# A nanobody against an Alteromonadaceae STAS/SEC14 domain-containing protein

The starting design is a 114-residue nanobody that sits across helices and an adjoining loop of its target, a STAS/SEC14 domain-containing protein from Alteromonadaceae. All structures and binding outcomes here are computed, and none comes from an assay.

Target sequence: MNGHILEATFYDYWDADIFESFISEVKVSLIRLRGQEWGSMTDLRQWDGGNHEFRFAAKAELNRLVAAGSSHAAYIIQDNSPYLELINDVAPTLSGYKRRLFTNKADAVKWLEESGFKLSLVSKEYDEQEK

Starting design: QVQLQESGGGLVQAGGSLRLSCAASGSTISDLDVGWYRQAPGKQREFVAISNNKNKYIAGSVKGRFTISRDNAKNTVYLQMNSLEPEDTAVYYCNVMLNYELYWGQGTQVTVSA

This is the structural model for those sequences.
Amino acid sequence: MNGHILEATFYDYWDADIFESFISEVKVSLIRLRGQEWGSMTDLRQWDGGNHEFRFAAKAELNRLVAAGSSHAAYIIQDNSPYLELINDVAPTLSGYKRRLFTNKADAVKWLEESGFKLSLVSKEYDEQEK
Amino acid sequence: QVQLQESGGGLVQAGGSLRLSCAASGSTISDLDVGWYRQAPGKQREFVAISNNKNKYIAGSVKGRFTISRDNAKNTVYLQMNSLEPEDTAVYYCNVMLNYELYWGQGTQVTVSA
Repeated sequence: MNGHILEATFYDYWDADIFESFISEVKVSLIRLRGQEWGSMTDLRQWDGGNHEFRFAAKAELNRLVAAGSSHAAYIIQDNSPYLELINDVAPTLSGYKRRLFTNKADAVKWLEESGFKLSLVSKEYDEQEK
Repeated sequence: QVQLQESGGGLVQAGGSLRLSCAASGSTISDLDVGWYRQAPGKQREFVAISNNKNKYIAGSVKGRFTISRDNAKNTVYLQMNSLEPEDTAVYYCNVMLNYELYWGQGTQVTVSA
């Protein structure tokens, strides 16, 4: 087993331009993972949601990422997050793609590791880069 | 269930135009987000455009050159590609999400020669 976890933290309010910039960085990270399943962990505790264009762009990108090998996605949210509907809209559970919500990073990491993925030291040091 | 069939690809010289079609059967597209994606050899599949009946979003890399439209009566979504460049060479796919499943067409090849 040698899966990778792509880690990101979202801050503030997102529009489609911010999301496209983030996805450009994800594409660079995925060059090594071509043809492999991978997991993701996205910390949304400091995220203030996004506009309608973000929703559309994020929905479109999810479809691409699942086709490229995204099989497990952990989202870290605040208790009583006001963004549950938005998250469910842009990142639903799909056949072959498991999505789970957590309220702390440790539980998200545990679930991803139990699913066969692991953080590398380099990936952990670079979570702000995915912003 | 839905089936998607892309058509309209081909060989075109730089600066030219093509119109791709994504015909759906087995379900109506009236309530669906239909997206266009492309994949060049050796590269990752990338997003091109997505629309529903109210809204559309076009990737920044092709904004101003490509447009997306639909004809609900024909259950078909179109990608109009203008000012084509060799880097637009790829297999173009359409896609929907329906009932927790992703559906992709088989793709149509677009080749843009210098």

Numbering runs sequentially along each chain, without an antibody scheme. The binder's CDR2 residues I50, N52, N55 and Y57 gather around target F56, while D33 in CDR1 forms a salt bridge with target K59. Framework residues Y37, F47 and W104 cover target A60, R64 and A67. CDR3 reaches from target N63 to the loop at P92 to S95.

Each step makes replacements in the binder and is compared with the template, the best design so far.

## CDR2 and CDR3 along the helices

Q: Is it true that A to M at position 59 would leave binding unaffected?

A: No, predicted binding rises, and this variant becomes the template. Both side chains at this CDR2 position only graze target E20. Elsewhere, binder Q44 gains packing against target K27 and binder E46 gains a salt bridge to it, while binder Y57 loses packing against target E20. The benefit may be indirect, since the methionine's own contact does not explain it.

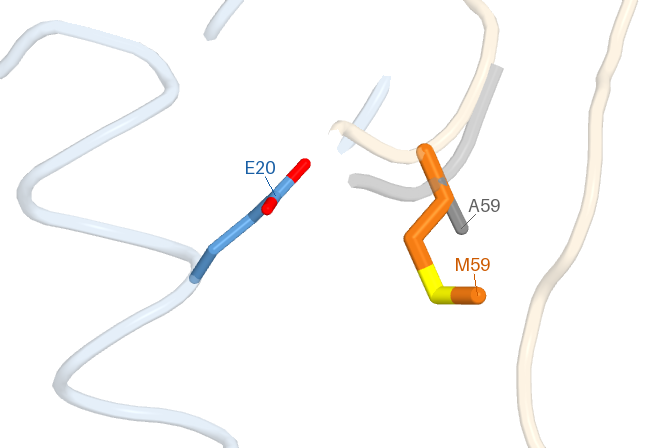
A to M at position 59 beside target E20, with the old side chain gray, the new one orange and target residues blue. Only one of the repeated predictions is pictured each time, with dashes for its possible hydrogen bonds; the text follows the consensus of the predictions, so the two can differ.

Q: How does the variant with I to L at position 50 and N to Q at position 55 fare against the template?

A: It is predicted to fare far worse. In the template, binder I50 rests against target F56 and A60, while binder N55 touches that same ring and hydrogen-bonds to target H52. The variant has no reliable pose, so its contacts are unknown. Shifted branching or a longer amide could spoil a close fit.

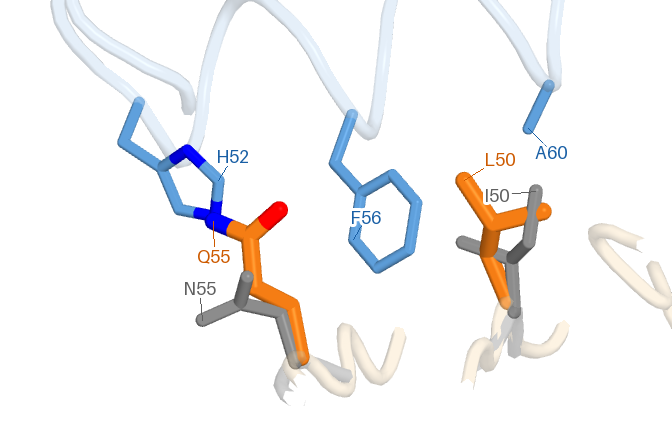
I to L at position 50 and N to Q at position 55, overlaid on the template's pose near target H52, F56 and A60.

Q: Is this binder improved by L to N at position 102?

A: It appears not; predicted binding worsens greatly. L102 in CDR3 nestles against target N63, V66 and L94, and with asparagine the binder cannot be placed confidently. A polar amide is probably a poor partner for this largely hydrophobic patch.

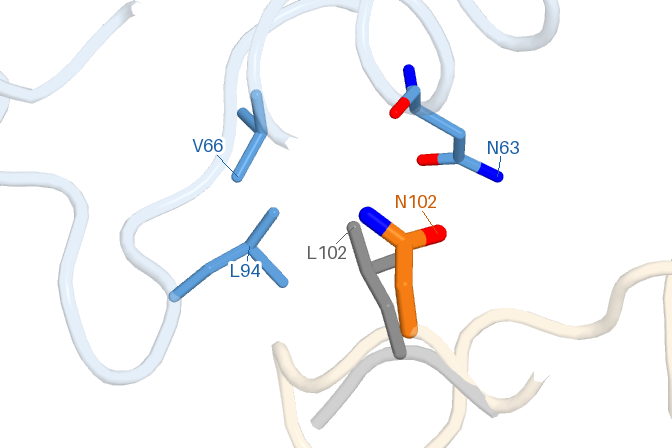
L to N at position 102, overlaid near target N63, V66 and L94.

Q: Is it true that I to M at position 50 would leave binding unaffected?

A: No, computed binding drops sharply. No dependable pose emerges, although methionine is also hydrophobic. The surface formed by target F56 and A60 may need isoleucine's compact, branched shape.

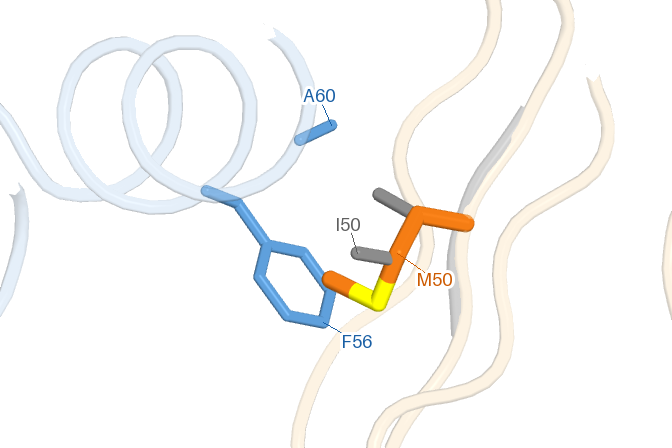
I to M at position 50, overlaid near target F56 and A60.

Q: How does Y to V at position 57 compare with the template?

A: It fares far worse in the prediction. Binder Y57 lies against target A16, E53, F56 and A57 and hydrogen-bonds to target E20. Valine has neither the reach nor the hydroxyl, which may explain why its pose is uncertain.

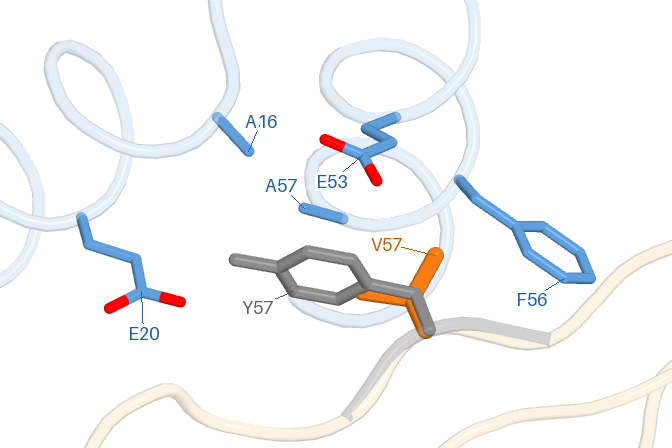
Y to V at position 57, overlaid near target A16, E20, E53, F56 and A57.

## The target stretch from H52 to N63

Q: Is this binder improved by N to R at position 55 with E to K at position 101?

A: It appears not; modelled binding is much weaker. The template hydrogen-bonds through N55 to target H52, and through E101 in CDR3 to target S95. The variant finds no convincing placement. Long, positive side chains may disturb either site, but their effects cannot be separated.

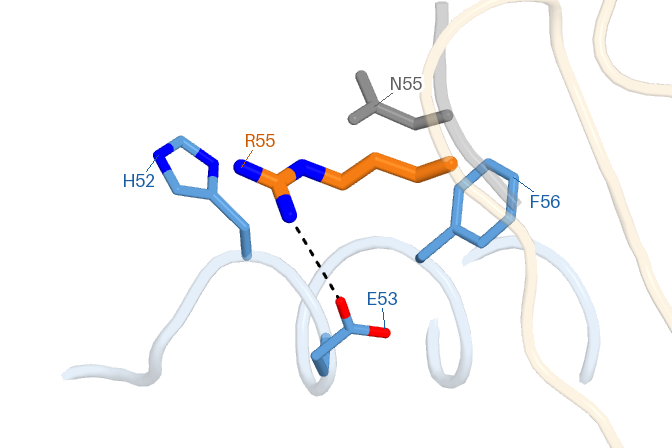
N to R at position 55, with target H52, E53 and F56.

Q: Is it true that N to E at position 95 would leave binding unaffected?

A: No, binding is expected to fall steeply. N95 in CDR3 touches and hydrogen-bonds to target N63, whereas the glutamate variant has no trustworthy pose. A longer, charged side chain may be hard to accommodate against that neutral amide.

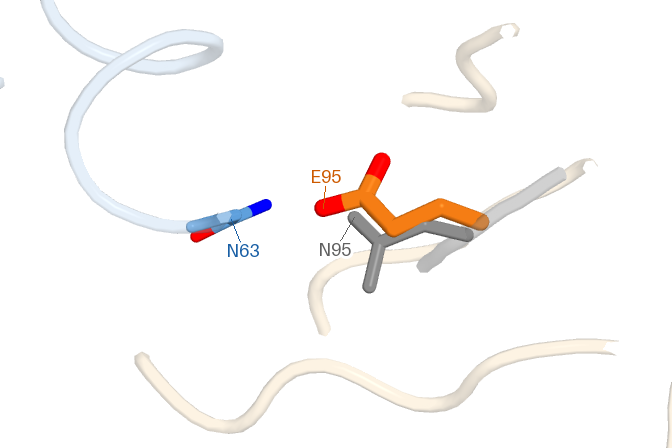
N to E at position 95, overlaid near target N63.

Q: How does D to R at position 33 with S to A at position 51 fare against the template?

A: It is computed to fare far worse. Binder D33 touches target F56 and pairs with target K59, while S51 in CDR2 only brushes target F56. The new pose is unresolved. Repulsion between arginine and the target lysine is a plausible cause, though neither replacement is tested alone.

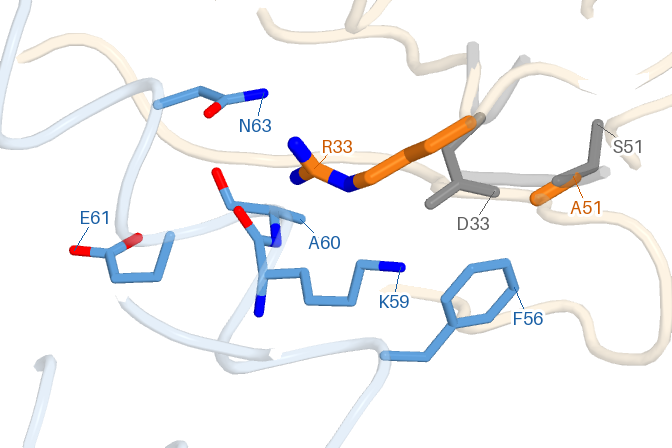
D to R at position 33 and S to A at position 51, overlaid near target F56, K59 and N63.

Q: Is this binder improved by K to I at position 56 with N to K at position 95?

A: It appears not; predicted binding worsens greatly. K56 in CDR2 hardly meets target F56, whereas binder N95 hydrogen-bonds to target N63. No reliable pose remains. Like the glutamate result, this suggests that position 95 suits a short, neutral residue, although the isoleucine may contribute.

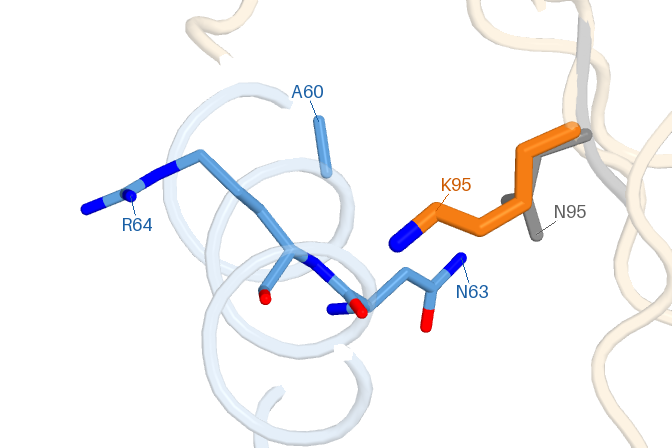
N to K at position 95, overlaid near target A60, N63 and R64.

Q: Is it true that N to F at position 52 would leave binding unaffected?

A: No, modelled binding drops sharply. Binder N52 already sits against target F56. Two aromatic rings can pack well, but this variant cannot be positioned with confidence, perhaps because there is no room for another ring.

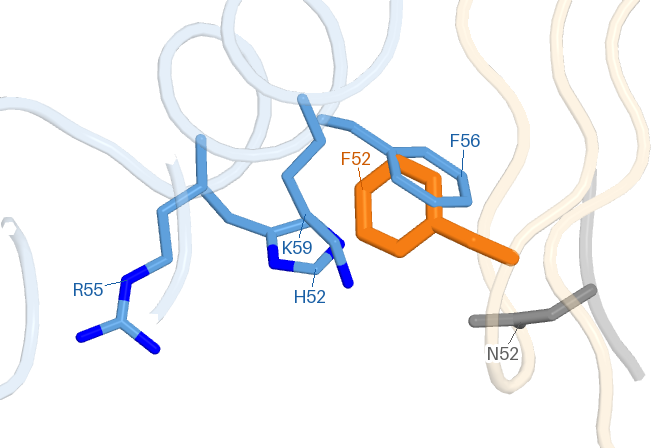
N to F at position 52, overlaid near target H52, R55, F56 and K59.

## The target loop and neighboring helices

Q: How does M to N at position 59 with M to R at position 97 fare against the template?

A: It is predicted to fare far better, and both replacements enter the template. In CDR3, M97 lies against target P92 and L94. Arginine keeps the leucine contact and hydrogen-bonds to target N63 and the backbone of target D89 and V90. Binder N59, like the methionine before it, only grazes target E20.

Elsewhere, binder R45 gains packing on target R64 and binder Y100 on target L94, while binder E46 loses its salt bridge to target K27. Arginine's long reach and hydrogen-bond donors suit backbone carbonyls, which could explain the gain, but this step isolates neither replacement.

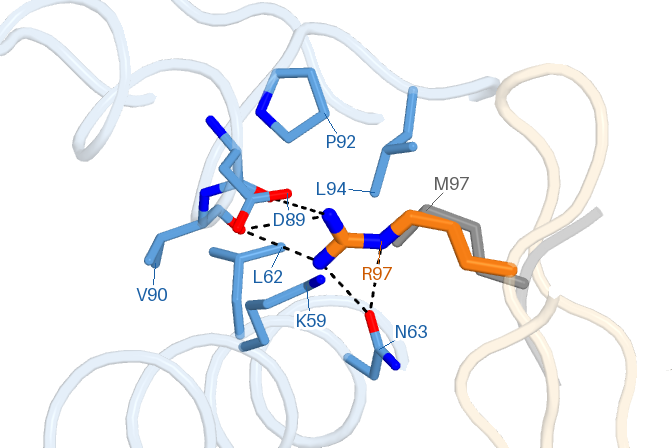
M to R at position 97, with target N63, D89, V90, P92 and L94.

Q: Is this binder improved by R to E at position 97 with L to D at position 102?

A: It appears not; computed binding is far weaker. Glutamate cannot donate arginine's hydrogen bonds, and aspartate puts charge where leucine meets target V66 and L94. Either could account for the lack of a credible pose.

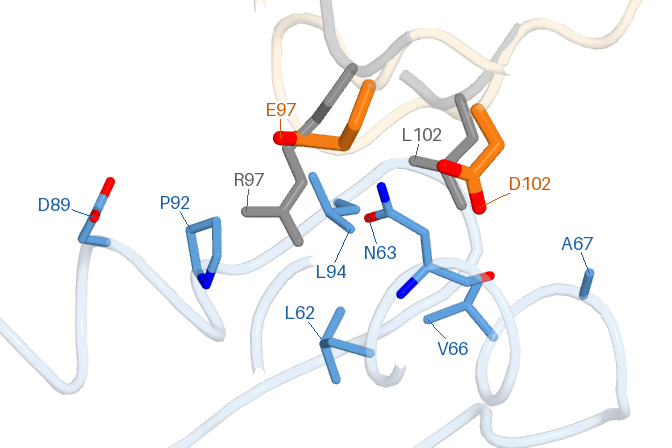
R to E at position 97 and L to D at position 102, overlaid near target N63, V66, D89 and L94.

Q: Is it true that D to K at position 33 with Y to V at position 100 would leave binding unaffected?

A: No, predicted binding falls steeply, and the pose becomes uncertain. Lysine removes the acidic partner of target K59. Y100 in CDR3 leans on target L94 and shares a backbone hydrogen bond with target S95. Valine could keep that bond but offers less packing surface, so both replacements may matter.

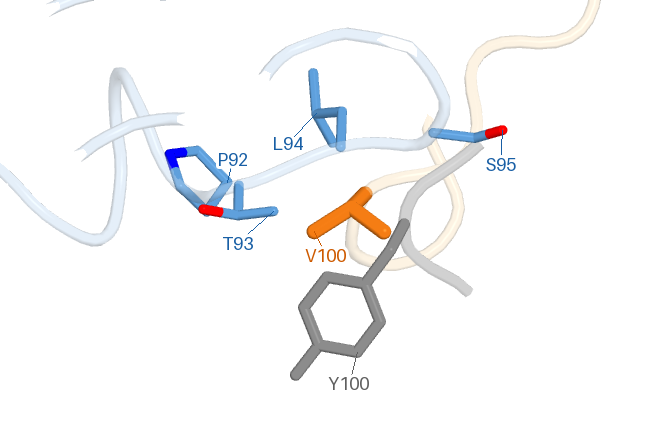
Y to V at position 100, overlaid near target P92, T93, L94 and S95.

Q: Briefly, how does L to Y at position 102 compare with the template?

A: It is expected to fare far worse. Leucine fits against target N63, V66 and L94, while tyrosine yields no dependable placement. Taken with the asparagine and aspartate variants, this suggests a site for a medium-sized, nonpolar side chain.

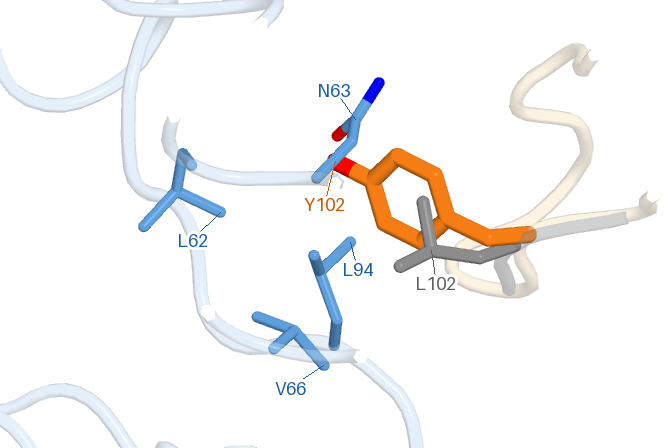
L to Y at position 102, overlaid near target L62, N63, V66 and L94.

Q: Is this binder improved by E to A at position 101?

A: It appears not; modelled binding worsens greatly. Binder E101 rests against target S95 in this template, and the alanine variant has no reliable pose. That modest contact does not explain so large a loss.

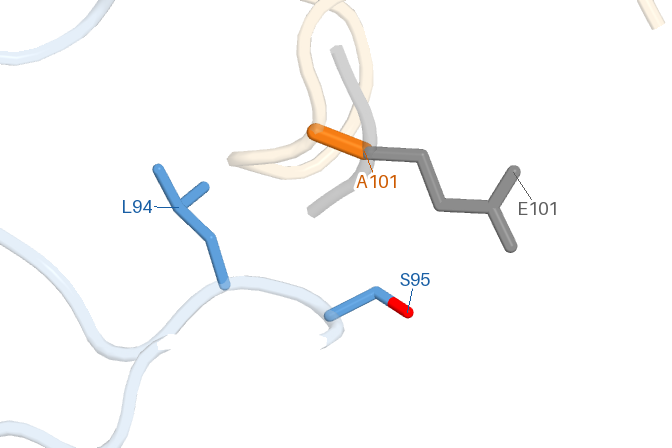
E to A at position 101, overlaid near target L94 and S95.

Q: Is it true that N to D at position 59 with E to D at position 101 would leave binding unaffected?

A: No, predicted binding drops. Binder D59 brings a negative charge close to target E20, and the shorter binder D101 scarcely reaches target S95. Binder R97 also now lies near the like-charged target K59. Repulsion and lost packing may both contribute.

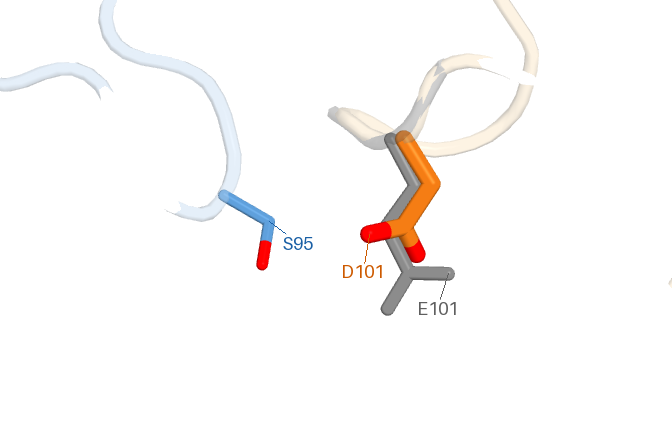
E to D at position 101, with target S95.

Q: How does Y to D at position 57 with R to S at position 97 fare against the template?

A: It is computed to fare far worse, with no convincing pose. Aspartate replaces the broadly packed tyrosine ring with a charge that could repel target E20. Serine is probably too short to reach the backbone of target D89 and V90. The share of each is unknown.

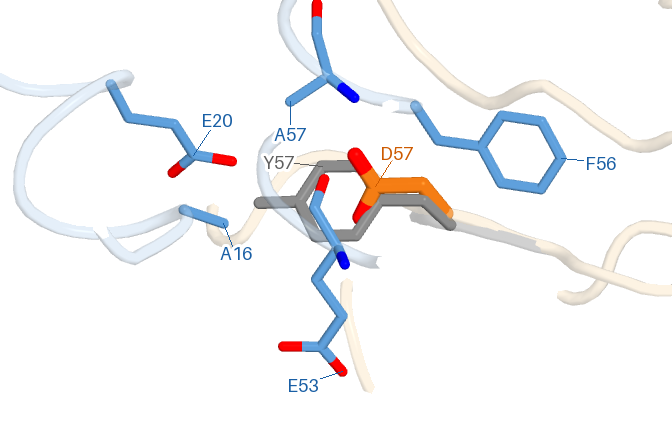
Y to D at position 57, overlaid near target A16, E20, E53, F56 and A57.

## The whole interface

The best design carries A to N at position 59 and M to R at position 97, and is predicted to bind far better than the start, with a confidently modelled interface.

Final design: QVQLQESGGGLVQAGGSLRLSCAASGSTISDLDVGWYRQAPGKQREFVAISNNKNKYINGSVKGRFTISRDNAKNTVYLQMNSLEPEDTAVYYCNVRLNYELYWGQGTQVTVSA

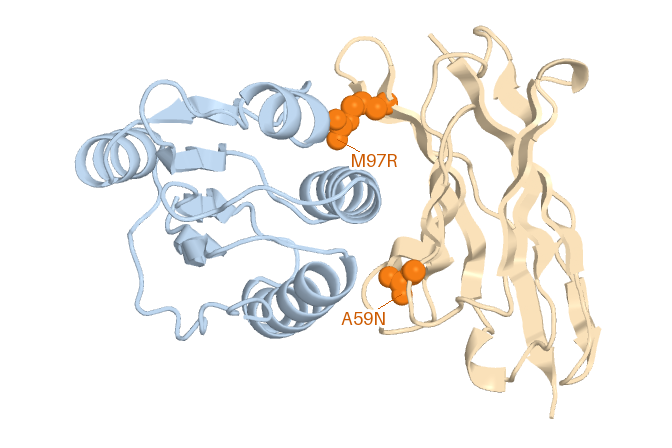
The final complex, with the target pale blue, the binder pale orange and side chains that differ from the start as orange spheres.

Around target F56, the predictions favor a close fit from the binder: isoleucine at 50, small amides at 52 and 55, and a tyrosine at 57 that also reaches target E20. Between target N63 and the loop, they favor a neutral amide at binder position 95, leucine at 102 and glutamate at 101. Paired replacements also support a long hydrogen-bond donor at 97, tyrosine at 100, and an acid at 33 facing target K59. The framework aromatics Y37, F47 and W104 cover the helical surface, though no step tests them.

The predictions argue against reshaping binder position 50, adding bulk at 52 or 102, making 102 polar, shortening 57 or 101, and putting charge at 95. Less directly, they also discourage placing like charges opposite target E20 and K59.